# Design review: a minibinder against a Lactobacillales acetyltransferase

The target is a putative acetyltransferase from Lactobacillales; the sequence may be one domain of it.

Target sequence: MVEQERIYHELDEKDLEAVHVYHANKQGEIDAYVRVFEEGEHLVFGRVVTAQSARRQGLGGQLIREILQLCAEKWPGKEIEIESQVQVAALYEKYGFKSVGQPFIFESTPHITMIYKQ

Starting minibinder sequence: QKFIRSSRGFVVLDLRKLKKSEILEIIRRLEREAKKEGVRSFDFRRIIRKIKSSENYKKAFSSFLLKNKIGLKILFKVLRPMASQ

Folding the sequences together gives this model.
Amino acid sequence: MVEQERIYHELDEKDLEAVHVYHANKQGEIDAYVRVFEEGEHLVFGRVVTAQSARRQGLGGQLIREILQLCAEKWPGKEIEIESQVQVAALYEKYGFKSVGQPFIFESTPHITMIYKQ
Amino acid sequence: QKFIRSSRGFVVLDLRKLKKSEILEIIRRLEREAKKEGVRSFDFRRIIRKIKSSENYKKAFSSFLLKNKIGLKILFKVLRPMASQ
């Protein structure tokens, strides 16, 4: 629920240089979202949100699959780096991400850097 | 449309691919939404003119969205009908 509010933040400069992927529920509300953009030599996922009801439908994994396919199409061979909540890291590992370094606290929640090599 | 497509139930928006004509259509749709809500603070004529004449129209569009605090919610609302084509 709280994560859906992040989708409605104001635009920033990265938004016009990003690719956005989202799913809308039957009520027209966006319940799964990610953006991807270039940062230096790698790609970054930003503003990743999956509502609890969407996670129960498996949309979290489907979102990862969609954005990975998109990255392979639009930026072949580019490494992807994310900062995942530790409790979500296993989902990303299922799709080929690997944890690097040590967990760290961000916004009161443990996070871990993860890398995907295309 | 090249900047928007559906993929396995997801909408894919590649905003890097926006052309000038597409940006003008987005702005016209934003104008229609503002009129429905009775909002009169945006100068849509000025931004349309600037986009038409500007070499760097994406920067002009980005600045307009940021200055007027237009968020992703309303932007996606105006973009959804363009995805159904």
């Amino acid at each position: 629920m709280v994560e859906q509010e992040r989708i409605y933040h104001e635009l920033d400069e990265k938004d016009l240089e990003a690719v956005h992927v989202y799913h809308a529920n039957k009520q027209g509300e966006i319940d799964a979202y990610v953006r991807v953009f270039e940062e230096g030599e790698h790609l970054v996922f930003g503003r990743v949100v999956t509502a609890q009801s969407a996670r129960r439908q498996g949309l979290g994994g489907q979102l990862i699959r969609e954005i990975l396919q998109l990255c392979a199409e639009k930026w072949p061979g580019k490494e992807i780096e994310i900062e995942s909540q530790v409790q979500v890291a296993a989902l990303y590992e299922k799709y080929g991400f690997k944890s690097v370094g040590q967990p760290f606290i961000f916004e009161s929640t443990p996070h871990i850097t993860m890398i995907y090599k295309q | 449309q090249k900047f928007i497509r559906s993929s396995r139930g997801f909408v894919v928006l590649d905003l890097r691919k926006l052309k000038k004509s597409e940006i003008l259509e987005i702005i016209r749709r934003l104008e229609r939404e503002a009129k429905k809500e009775g909002v009169r603070s945006f100068d849509f004529r000025r931004i349309i003119r600037k986009i038409k004449s500007s070499e760097n129209y994406k920067k002009a569009f980005s600045s307009f969205l940021l200055k007027n605090k237009i968020g992703l919610k309303i932007l996606f609302k105006v973009l959804r009908p363009m995805a159904s084509q």

Every structure and every binding effect described here is computed, not measured, and may be wrong.

## 1. p.Arg5Phe + p.Leu15Val

Arg5, on the binder's first strand, forms a salt bridge with target Glu73. Leu15, in the loop after the second strand, packs against target Leu16 and His20, and its backbone hydrogen-bonds with the backbone of target Ala18.

For p.Arg5Phe + p.Leu15Val against the target, the prediction is strongly unfavorable, so the starting design remains the parent. Phe5 finds no lasting partner on the target. Val15 still packs on Leu16 and His20, but the backbone bond to Ala18 is gone. Replacing a positive charge that faces Glu73 with an uncharged ring probably contributes, though the two substitutions cannot be separated here.

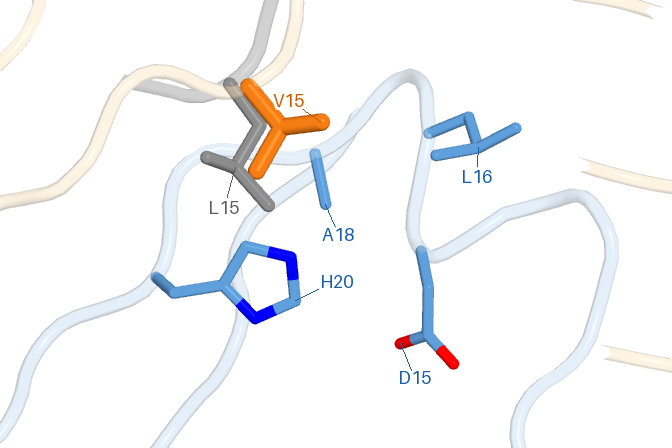
Close-up of p.Leu15Val, with the old side chain in gray, the new one in orange, and target residues Asp15, Leu16, Ala18 and His20 in blue. Here and below, any dashes link polar atoms that lie close in one sampled model; only those that persist from model to model count as bonds in the text.

## 2. p.Leu66Arg

Leu66 sits on the binder's third helix and packs on target Leu11 and Asp12, a hydrophobic side chain beside an acidic stretch of loop.

The p.Leu66Arg variant is a keeper: it is predicted to bind the target better, and it becomes the parent. Arg66 gives up the packing and forms a salt bridge with target Glu13. Nearby, binder Lys58 now bonds to the backbone of target Leu16 and pairs with target Glu17. A positive charge probably suits this acidic loop better than a hydrophobic side chain does.

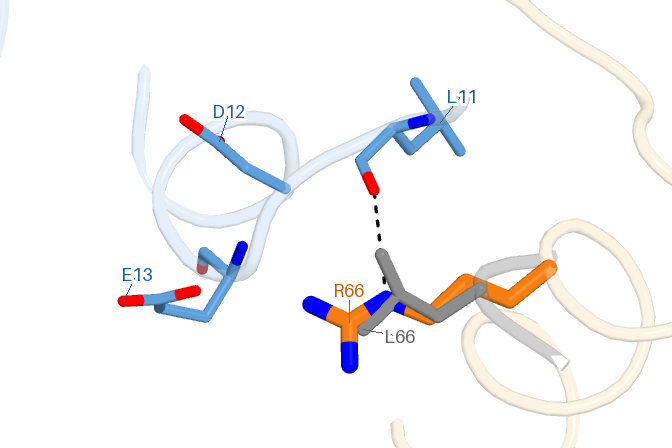
Close-up of p.Leu66Arg with target residues Leu11, Asp12 and Glu13.

## 3. p.Phe76Trp

Phe76, on the fourth helix, packs among target His20, Tyr22, Ile30 and Tyr33.

The affinity conferred by p.Phe76Trp is predicted to trail that of the parent, which is kept. Trp76 holds on to Tyr22 and Ile30 and picks up Ala24, but loses His20 and Tyr33. Both side chains are aromatic, so the likelier problem is size: the bulkier ring may not fit this site as well.

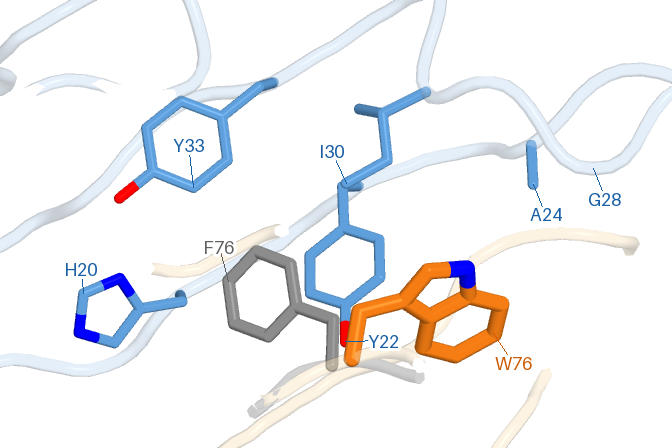
Close-up of p.Phe76Trp with target residues His20, Tyr22, Ala24, Gly28, Ile30 and Tyr33.

## 4. p.Val12Ile + p.Ser21Arg

Val12, on the second strand, packs on target Leu70. Ser21, on the first helix, has no lasting contact with the target.

Comment attached to p.Val12Ile + p.Ser21Arg: the pair seems not to matter for predicted binding, and neither substitution is carried forward. Ile12 keeps Leu70 and adds target Val21, while Arg21 still touches nothing lasting. Ile is only slightly larger than Val and equally hydrophobic, which fits a small effect.

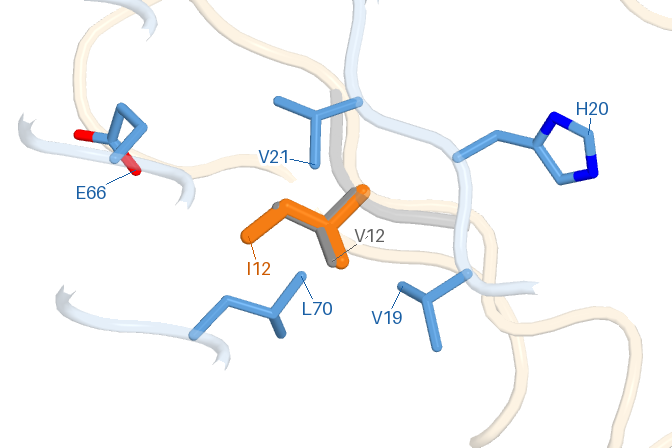
Close-up of p.Val12Ile with target residues Val19, His20, Val21, Glu66 and Leu70.

## 5. p.Lys58Trp

Lys58, on the third helix, packs on target Leu16, hydrogen-bonds to that residue's backbone, and forms a salt bridge with target Glu17.

For p.Lys58Trp against the target, the prediction is unfavorable, and the parent stands. Trp58 still packs on Leu16, but both polar contacts disappear. Several neighbors on the binder, Val12, Asp14 and Leu15, also lose packing. An uncharged ring cannot replace the charge pairing with Glu17, which probably accounts for part of the loss.

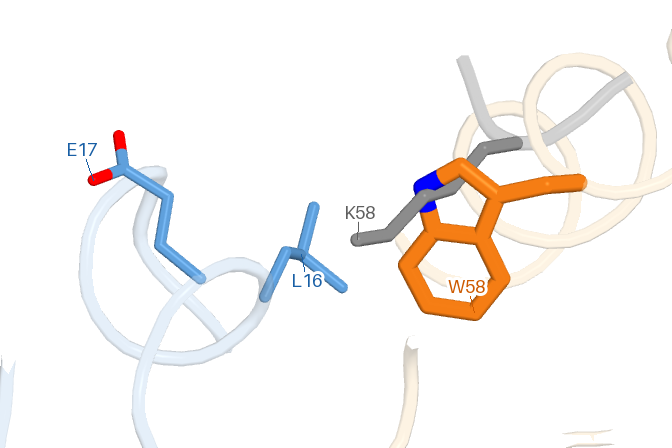
Close-up of p.Lys58Trp with target residues Leu16 and Glu17.

## 6. p.Leu72Phe + p.Phe76Tyr

Both positions lie on the fourth helix. Leu72 packs on target Leu11 and His20; Phe76 packs on target His20, Tyr22, Ile30 and Tyr33.

The p.Leu72Phe + p.Phe76Tyr variant is a drop, predicted to bind the target worse than the parent. Phe72 keeps its old contacts and adds Asp15, whereas Tyr76 loses His20. The added hydroxyl of Tyr may be unwelcome in a largely hydrophobic site, but the pair does not show which substitution does the harm.

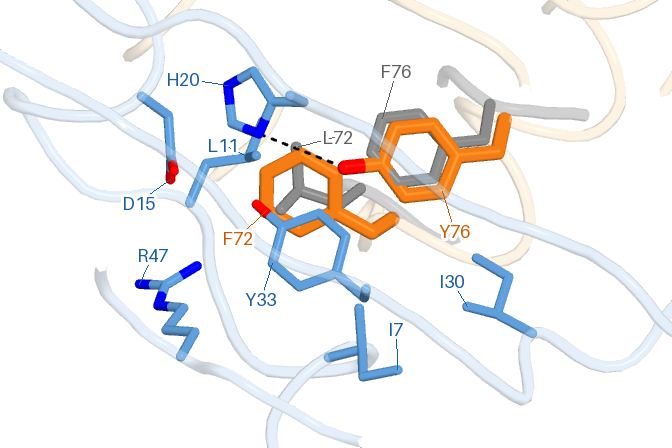
Close-up of p.Leu72Phe + p.Phe76Tyr with target residues Ile7, Leu11, Asp15, His20, Ile30, Tyr33 and Arg47.

## 7. p.Asp14Ile + p.Arg16Gln

Asp14, at the end of the second strand, packs on target Val19 and forms a salt bridge with target Lys74. Arg16, in the following loop, packs on target Glu17, Ala18, Val19 and Trp75, although it also lies near the like charge of Lys74.

The affinity conferred by p.Asp14Ile + p.Arg16Gln is predicted to trail that of the parent by a wide margin, and neither substitution is kept. The modelled binder settles in a different pose, with Ile14 against target Tyr8 and Leu11 and Gln16 against Ile30. Losing the negative charge opposite Lys74 may help unseat the original arrangement, but the pair leaves the cause open.

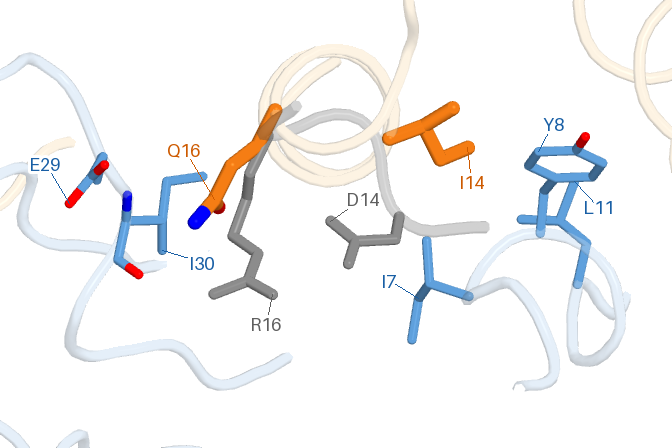
Close-up of p.Asp14Ile + p.Arg16Gln, the old binder laid onto the new pose, with target residues Ile7, Tyr8, Leu11, Glu29 and Ile30.

## 8. p.Leu15Lys

In the parent, Leu15 packs on target Leu16 and His20 and shares a backbone-to-backbone hydrogen bond with target Ala18.

Comment attached to p.Leu15Lys: it seems to hurt predicted binding badly, and the parent is unchanged. Lys15 makes only glancing contact with Leu11, Asp15, Leu16, Ala18 and His20, and the backbone bond is lost. Binder Arg16 and Lys58 lose contacts too. A charged side chain is probably a poor substitute for a hydrophobic one that packs on Leu16.

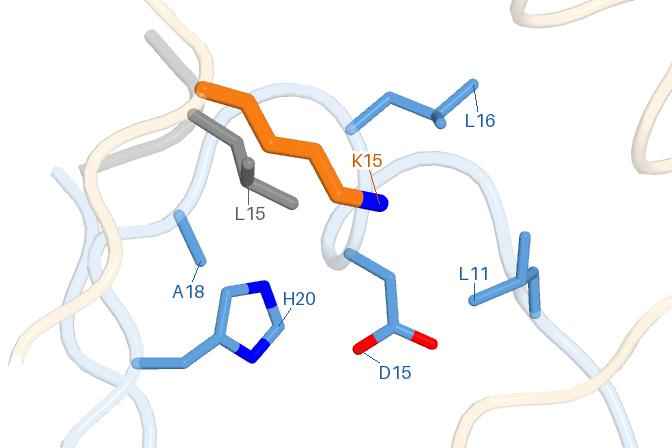
Close-up of p.Leu15Lys with target residues Asp15, Leu11, Leu16, Ala18 and His20.

## 9. p.Phe10Asn

Phe10, on the second strand, packs on a broad set of target residues: Val21, Tyr22, His23, Leu59, Gln62, Leu63 and Glu66.

For p.Phe10Asn against the target, the prediction is no effect, and the parent keeps Phe10. That is surprising, because the small, polar Asn10 touches only Val21. The contacts do not explain why so much lost packing costs so little.

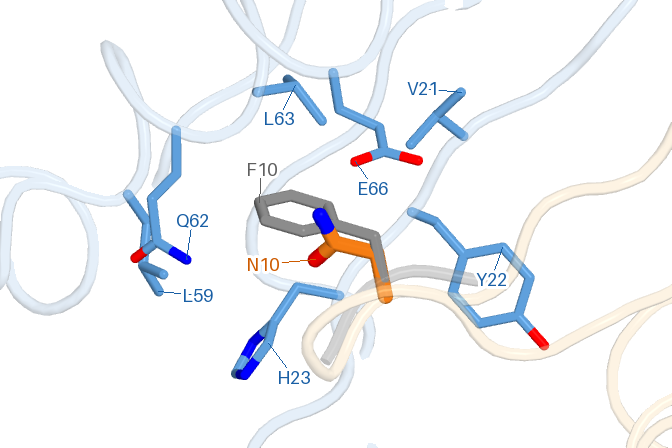
Close-up of p.Phe10Asn with target residues Val21, Tyr22, His23, Leu59, Gln62, Leu63 and Glu66.

## 10. p.Arg8Gln + p.Asp14Gln

Arg8, in the loop between the first two strands, forms a salt bridge with target Glu66 and a hydrogen bond with target Gln69. Asp14 packs on target Val19 and pairs with Lys74.

The p.Arg8Gln + p.Asp14Gln variant is a drop, predicted to bind the target far worse. Gln8 merely grazes His23 and Gln62. Gln14 keeps Val19 and a hydrogen bond to Lys74, but no salt bridge. Binder Arg5, Ser7 and Leu15 each lose a polar contact as well. Two charged side chains have become neutral, which probably weakens the pairing on both sides; their shares cannot be told apart.

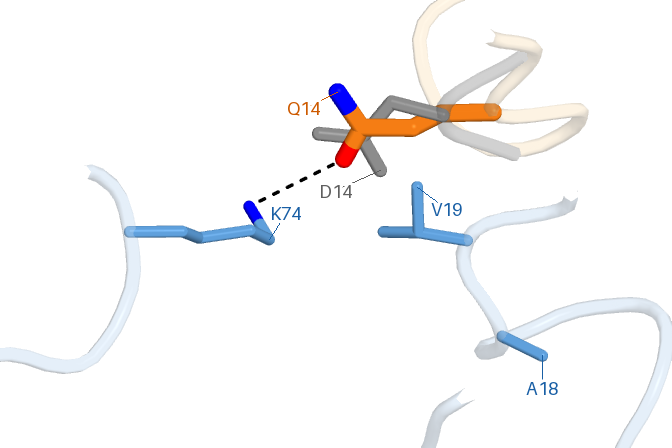
Close-up of p.Asp14Gln with target residues Ala18, Val19 and Lys74.

## 11. p.Leu65Lys + p.Ile70Leu

Leu65, on the third helix, packs on target Leu11. Ile70, in the loop before the fourth helix, touches the same residue only lightly.

The affinity conferred by p.Leu65Lys + p.Ile70Leu is predicted to fall far below that of the parent, which stays in place. Lys65 loses Leu11 and makes faint contact with Glu10 and Asp12, while Leu70 now packs on Leu11. Acidic neighbors evidently do not rescue the pair; losing a hydrophobic side chain at position 65 is a plausible cause, though not an isolated one.

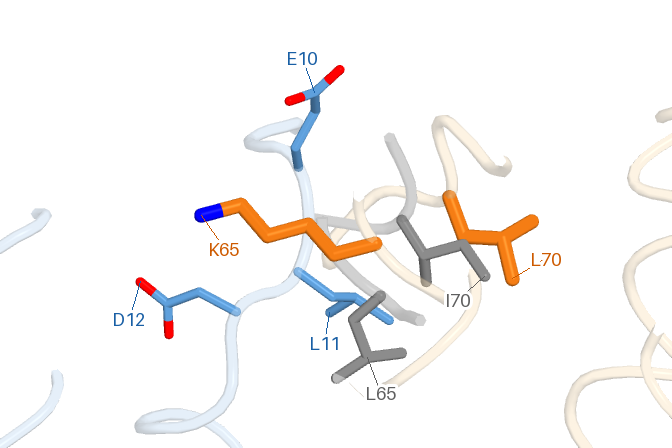
Close-up of p.Leu65Lys + p.Ile70Leu, the old binder laid onto the new pose, with target residues Glu10, Leu11 and Asp12.

## 12. p.Ser7Arg + p.Arg80His

Ser7, on the first strand, hydrogen-bonds with target Glu66. Arg80, on the fourth helix, lies loosely near target Tyr22 and Ala24.

Comment attached to p.Ser7Arg + p.Arg80His: the pair seems to help predicted binding, and both substitutions enter the parent. Arg7 forms salt bridges with target Glu66 and Glu73 and a hydrogen bond with Gln69. His80 packs on Tyr22 and hydrogen-bonds with it. A positive charge between two acidic residues is a likely benefit, but the credit belongs to the pair.

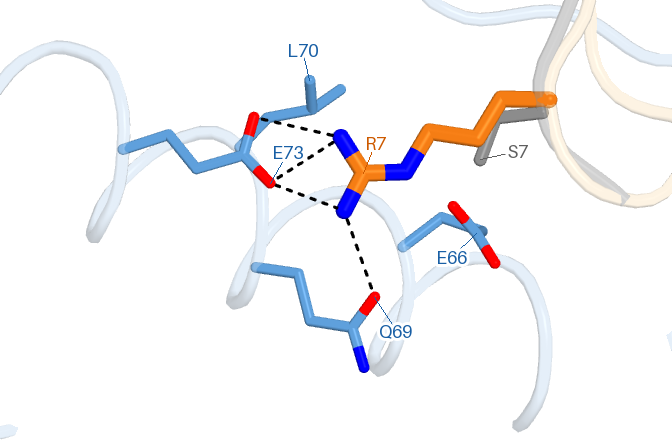
Close-up of p.Ser7Arg with target residues Glu66, Gln69, Leu70 and Glu73.

## 13. p.Leu72Lys + p.Leu75Tyr

On the fourth helix, Leu72 packs on target Leu11, Asp15 and His20, and Leu75 packs on target Leu11.

For p.Leu72Lys + p.Leu75Tyr against the target, the prediction is strongly unfavorable, and the parent is retained. Lys72 gains a salt bridge with Asp15 and backbone bonds with Tyr8 and His9, but it also sits near the like charges of target Arg35 and Arg47. Tyr75 still packs on Leu11, while binder Phe76 loses Tyr22. The crowding of positive charge may outweigh the new bonds.

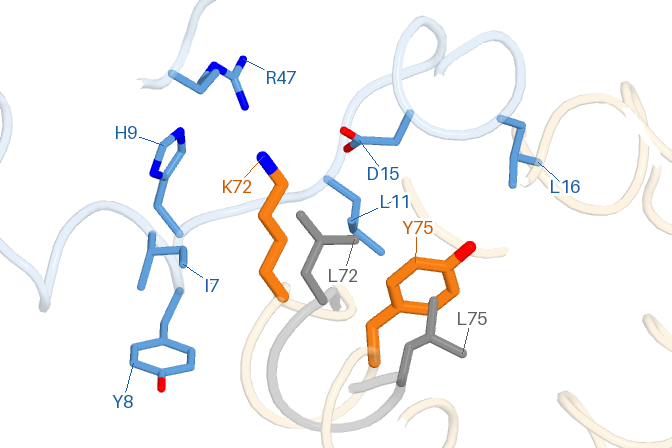
Close-up of p.Leu72Lys + p.Leu75Tyr with target residues Ile7, Tyr8, His9, Leu11, Asp15, Leu16 and Arg47.

## 14. p.Leu15Ile

Leu15 still packs on target Leu16 and His20 and still has its backbone bond to target Ala18.

The p.Leu15Ile variant is a drop, predicted to bind the target worse than the parent. Ile15 keeps both packing partners but loses the backbone bond, and neighboring Arg16 loses contact with Ala18, Val19 and Lys74. Since Ile matches Leu in size and polarity, its branched shape may be what suits this loop less well.

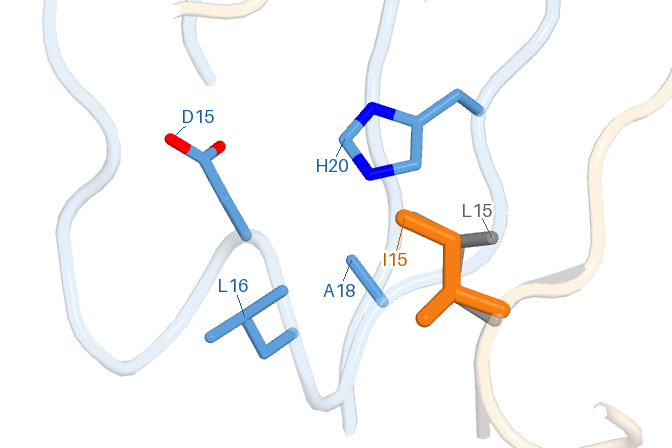
Close-up of p.Leu15Ile with target residues Asp15, Leu16, Ala18 and His20.

## 15. p.Leu65Tyr

Leu65 packs on target Leu11, as before.

The affinity conferred by p.Leu65Tyr is predicted to trail that of the parent by a wide margin, so Leu65 stays. Tyr65 also packs on Leu11, so the local contact survives. Farther away, binder Arg7 loses its bond to Gln69. Tyr's greater bulk may disturb the fit, but the contacts do not account for so large an effect.

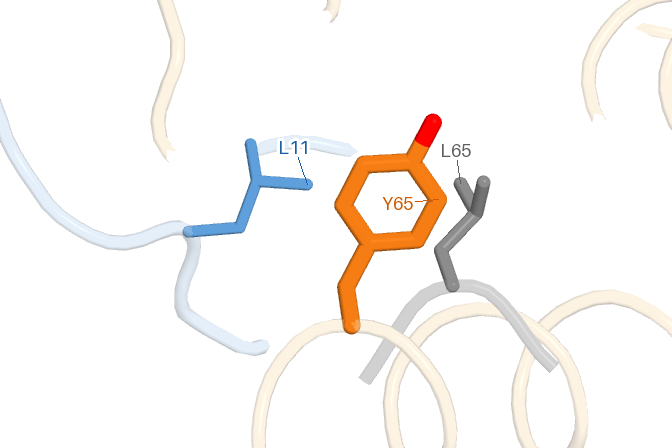
Close-up of p.Leu65Tyr with target residue Leu11.

## 16. p.Asp14Glu + p.Lys73Arg

Asp14 packs on target Val19 and forms a salt bridge with Lys74. Lys73, on the fourth helix, packs on target Tyr8.

Comment attached to p.Asp14Glu + p.Lys73Arg: the pair seems to hurt predicted binding, and the parent is unchanged. Glu14 retains both contacts, whereas Arg73 leaves Tyr8 and only brushes target Arg6. Binder Arg5 loses its salt bridge with Glu73, and Arg7 its bond to Gln69. Both substitutions preserve charge, so charge alone does not explain the result.

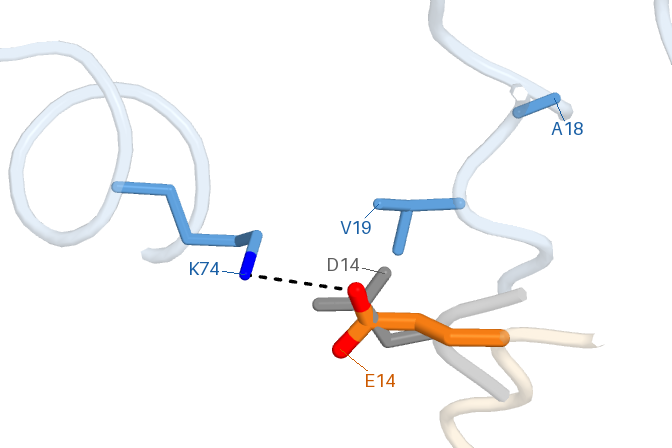
Close-up of p.Asp14Glu with target residues Ala18, Val19 and Lys74.

## 17. p.Asp14Glu

This design changes Asp14 alone, again starting from its packing on target Val19 and its salt bridge with Lys74.

For p.Asp14Glu against the target, the prediction is unfavorable, and Asp14 is kept. Glu14 makes the same two contacts, yet Arg5 and Arg7 lose the same bonds as in the paired design. The substitution is therefore harmful by itself in the model. Glu's extra length may shift the neighboring strand slightly.

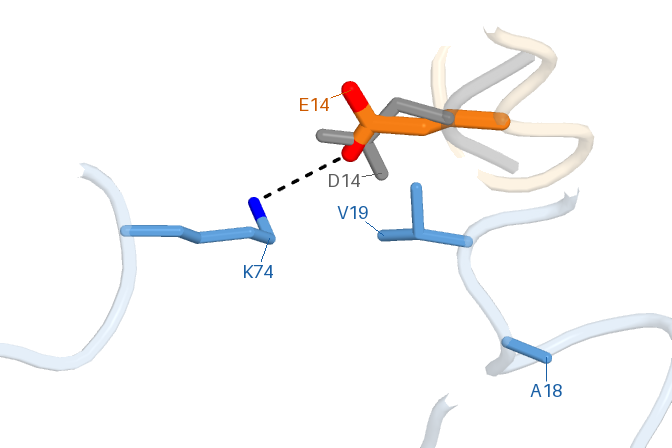
Close-up of p.Asp14Glu, tested alone, with target residues Ala18, Val19 and Lys74.

## 18. p.Lys59Arg + p.Lys73Arg

Lys59, on the third helix, has no lasting contact with the target. Lys73 packs on target Tyr8.

The p.Lys59Arg + p.Lys73Arg variant brings no gain and no loss in predicted binding, and the parent is left as it is. Arg59 remains without a partner, and Arg73 still packs on Tyr8. Both substitutions keep the positive charge, which fits the flat result.

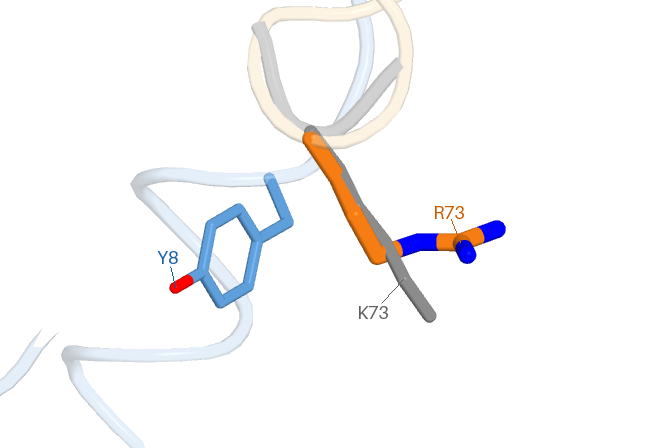
Close-up of p.Lys73Arg with target residue Tyr8.

## The final design

The best design is the parent that emerged from p.Ser7Arg + p.Arg80His. It differs from the start by those two substitutions and p.Leu66Arg, and is predicted to bind far better than the starting design.

Final minibinder sequence: QKFIRSRRGFVVLDLRKLKKSEILEIIRRLEREAKKEGVRSFDFRRIIRKIKSSENYKKAFSSFLRKNKIGLKILFKVLHPMASQ

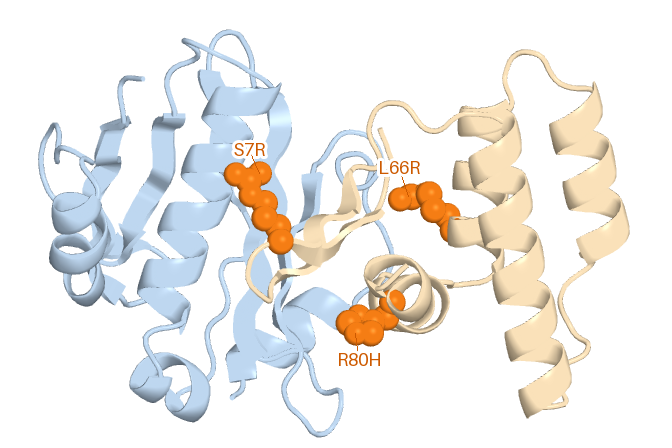
The whole final complex, with the target in pale blue, the binder in pale orange, and the side chains that differ from the start, Arg7, Arg66 and His80, as orange spheres.

## What this target wants from a binder

The predictions favor positive side chains opposite the target's acidic residues. Arg66 facing Glu13 has the clearest support, having been tested alone. Arg7, near Glu66 and Glu73, arrived together with His80, so its own share is unknown. Lys58 is worth keeping for Glu17 and the backbone of Leu16. Arg5 and Arg8 make similar pairings, but each was changed only alongside another residue.

Position 14 favors Asp, opposite Lys74. Glu is worse even alone, and the designs with Ile or Gln, each paired with another change, fare much worse.

Position 15 favors Leu. Ile and Lys both lose on their own, as does Val in a pair, and all three lack the backbone bond to Ala18. Leu65 also looks hard to replace: Tyr fails alone and Lys fails in a pair. On the fourth helix, keep Phe76 rather than Trp, and treat Tyr there with caution. Leu72 is best left hydrophobic, and Phe offers no evident gain, though both of its replacements were tested in pairs.

Some positions look tolerant: Ile at 12 and Arg at 73 appear in neutral pairs, and Asn at 10 is neutral despite its lost packing. Contact lists are thus an imperfect guide here. Above all, avoid placing a charge where Leu15 packs, or removing one that already has an opposite partner.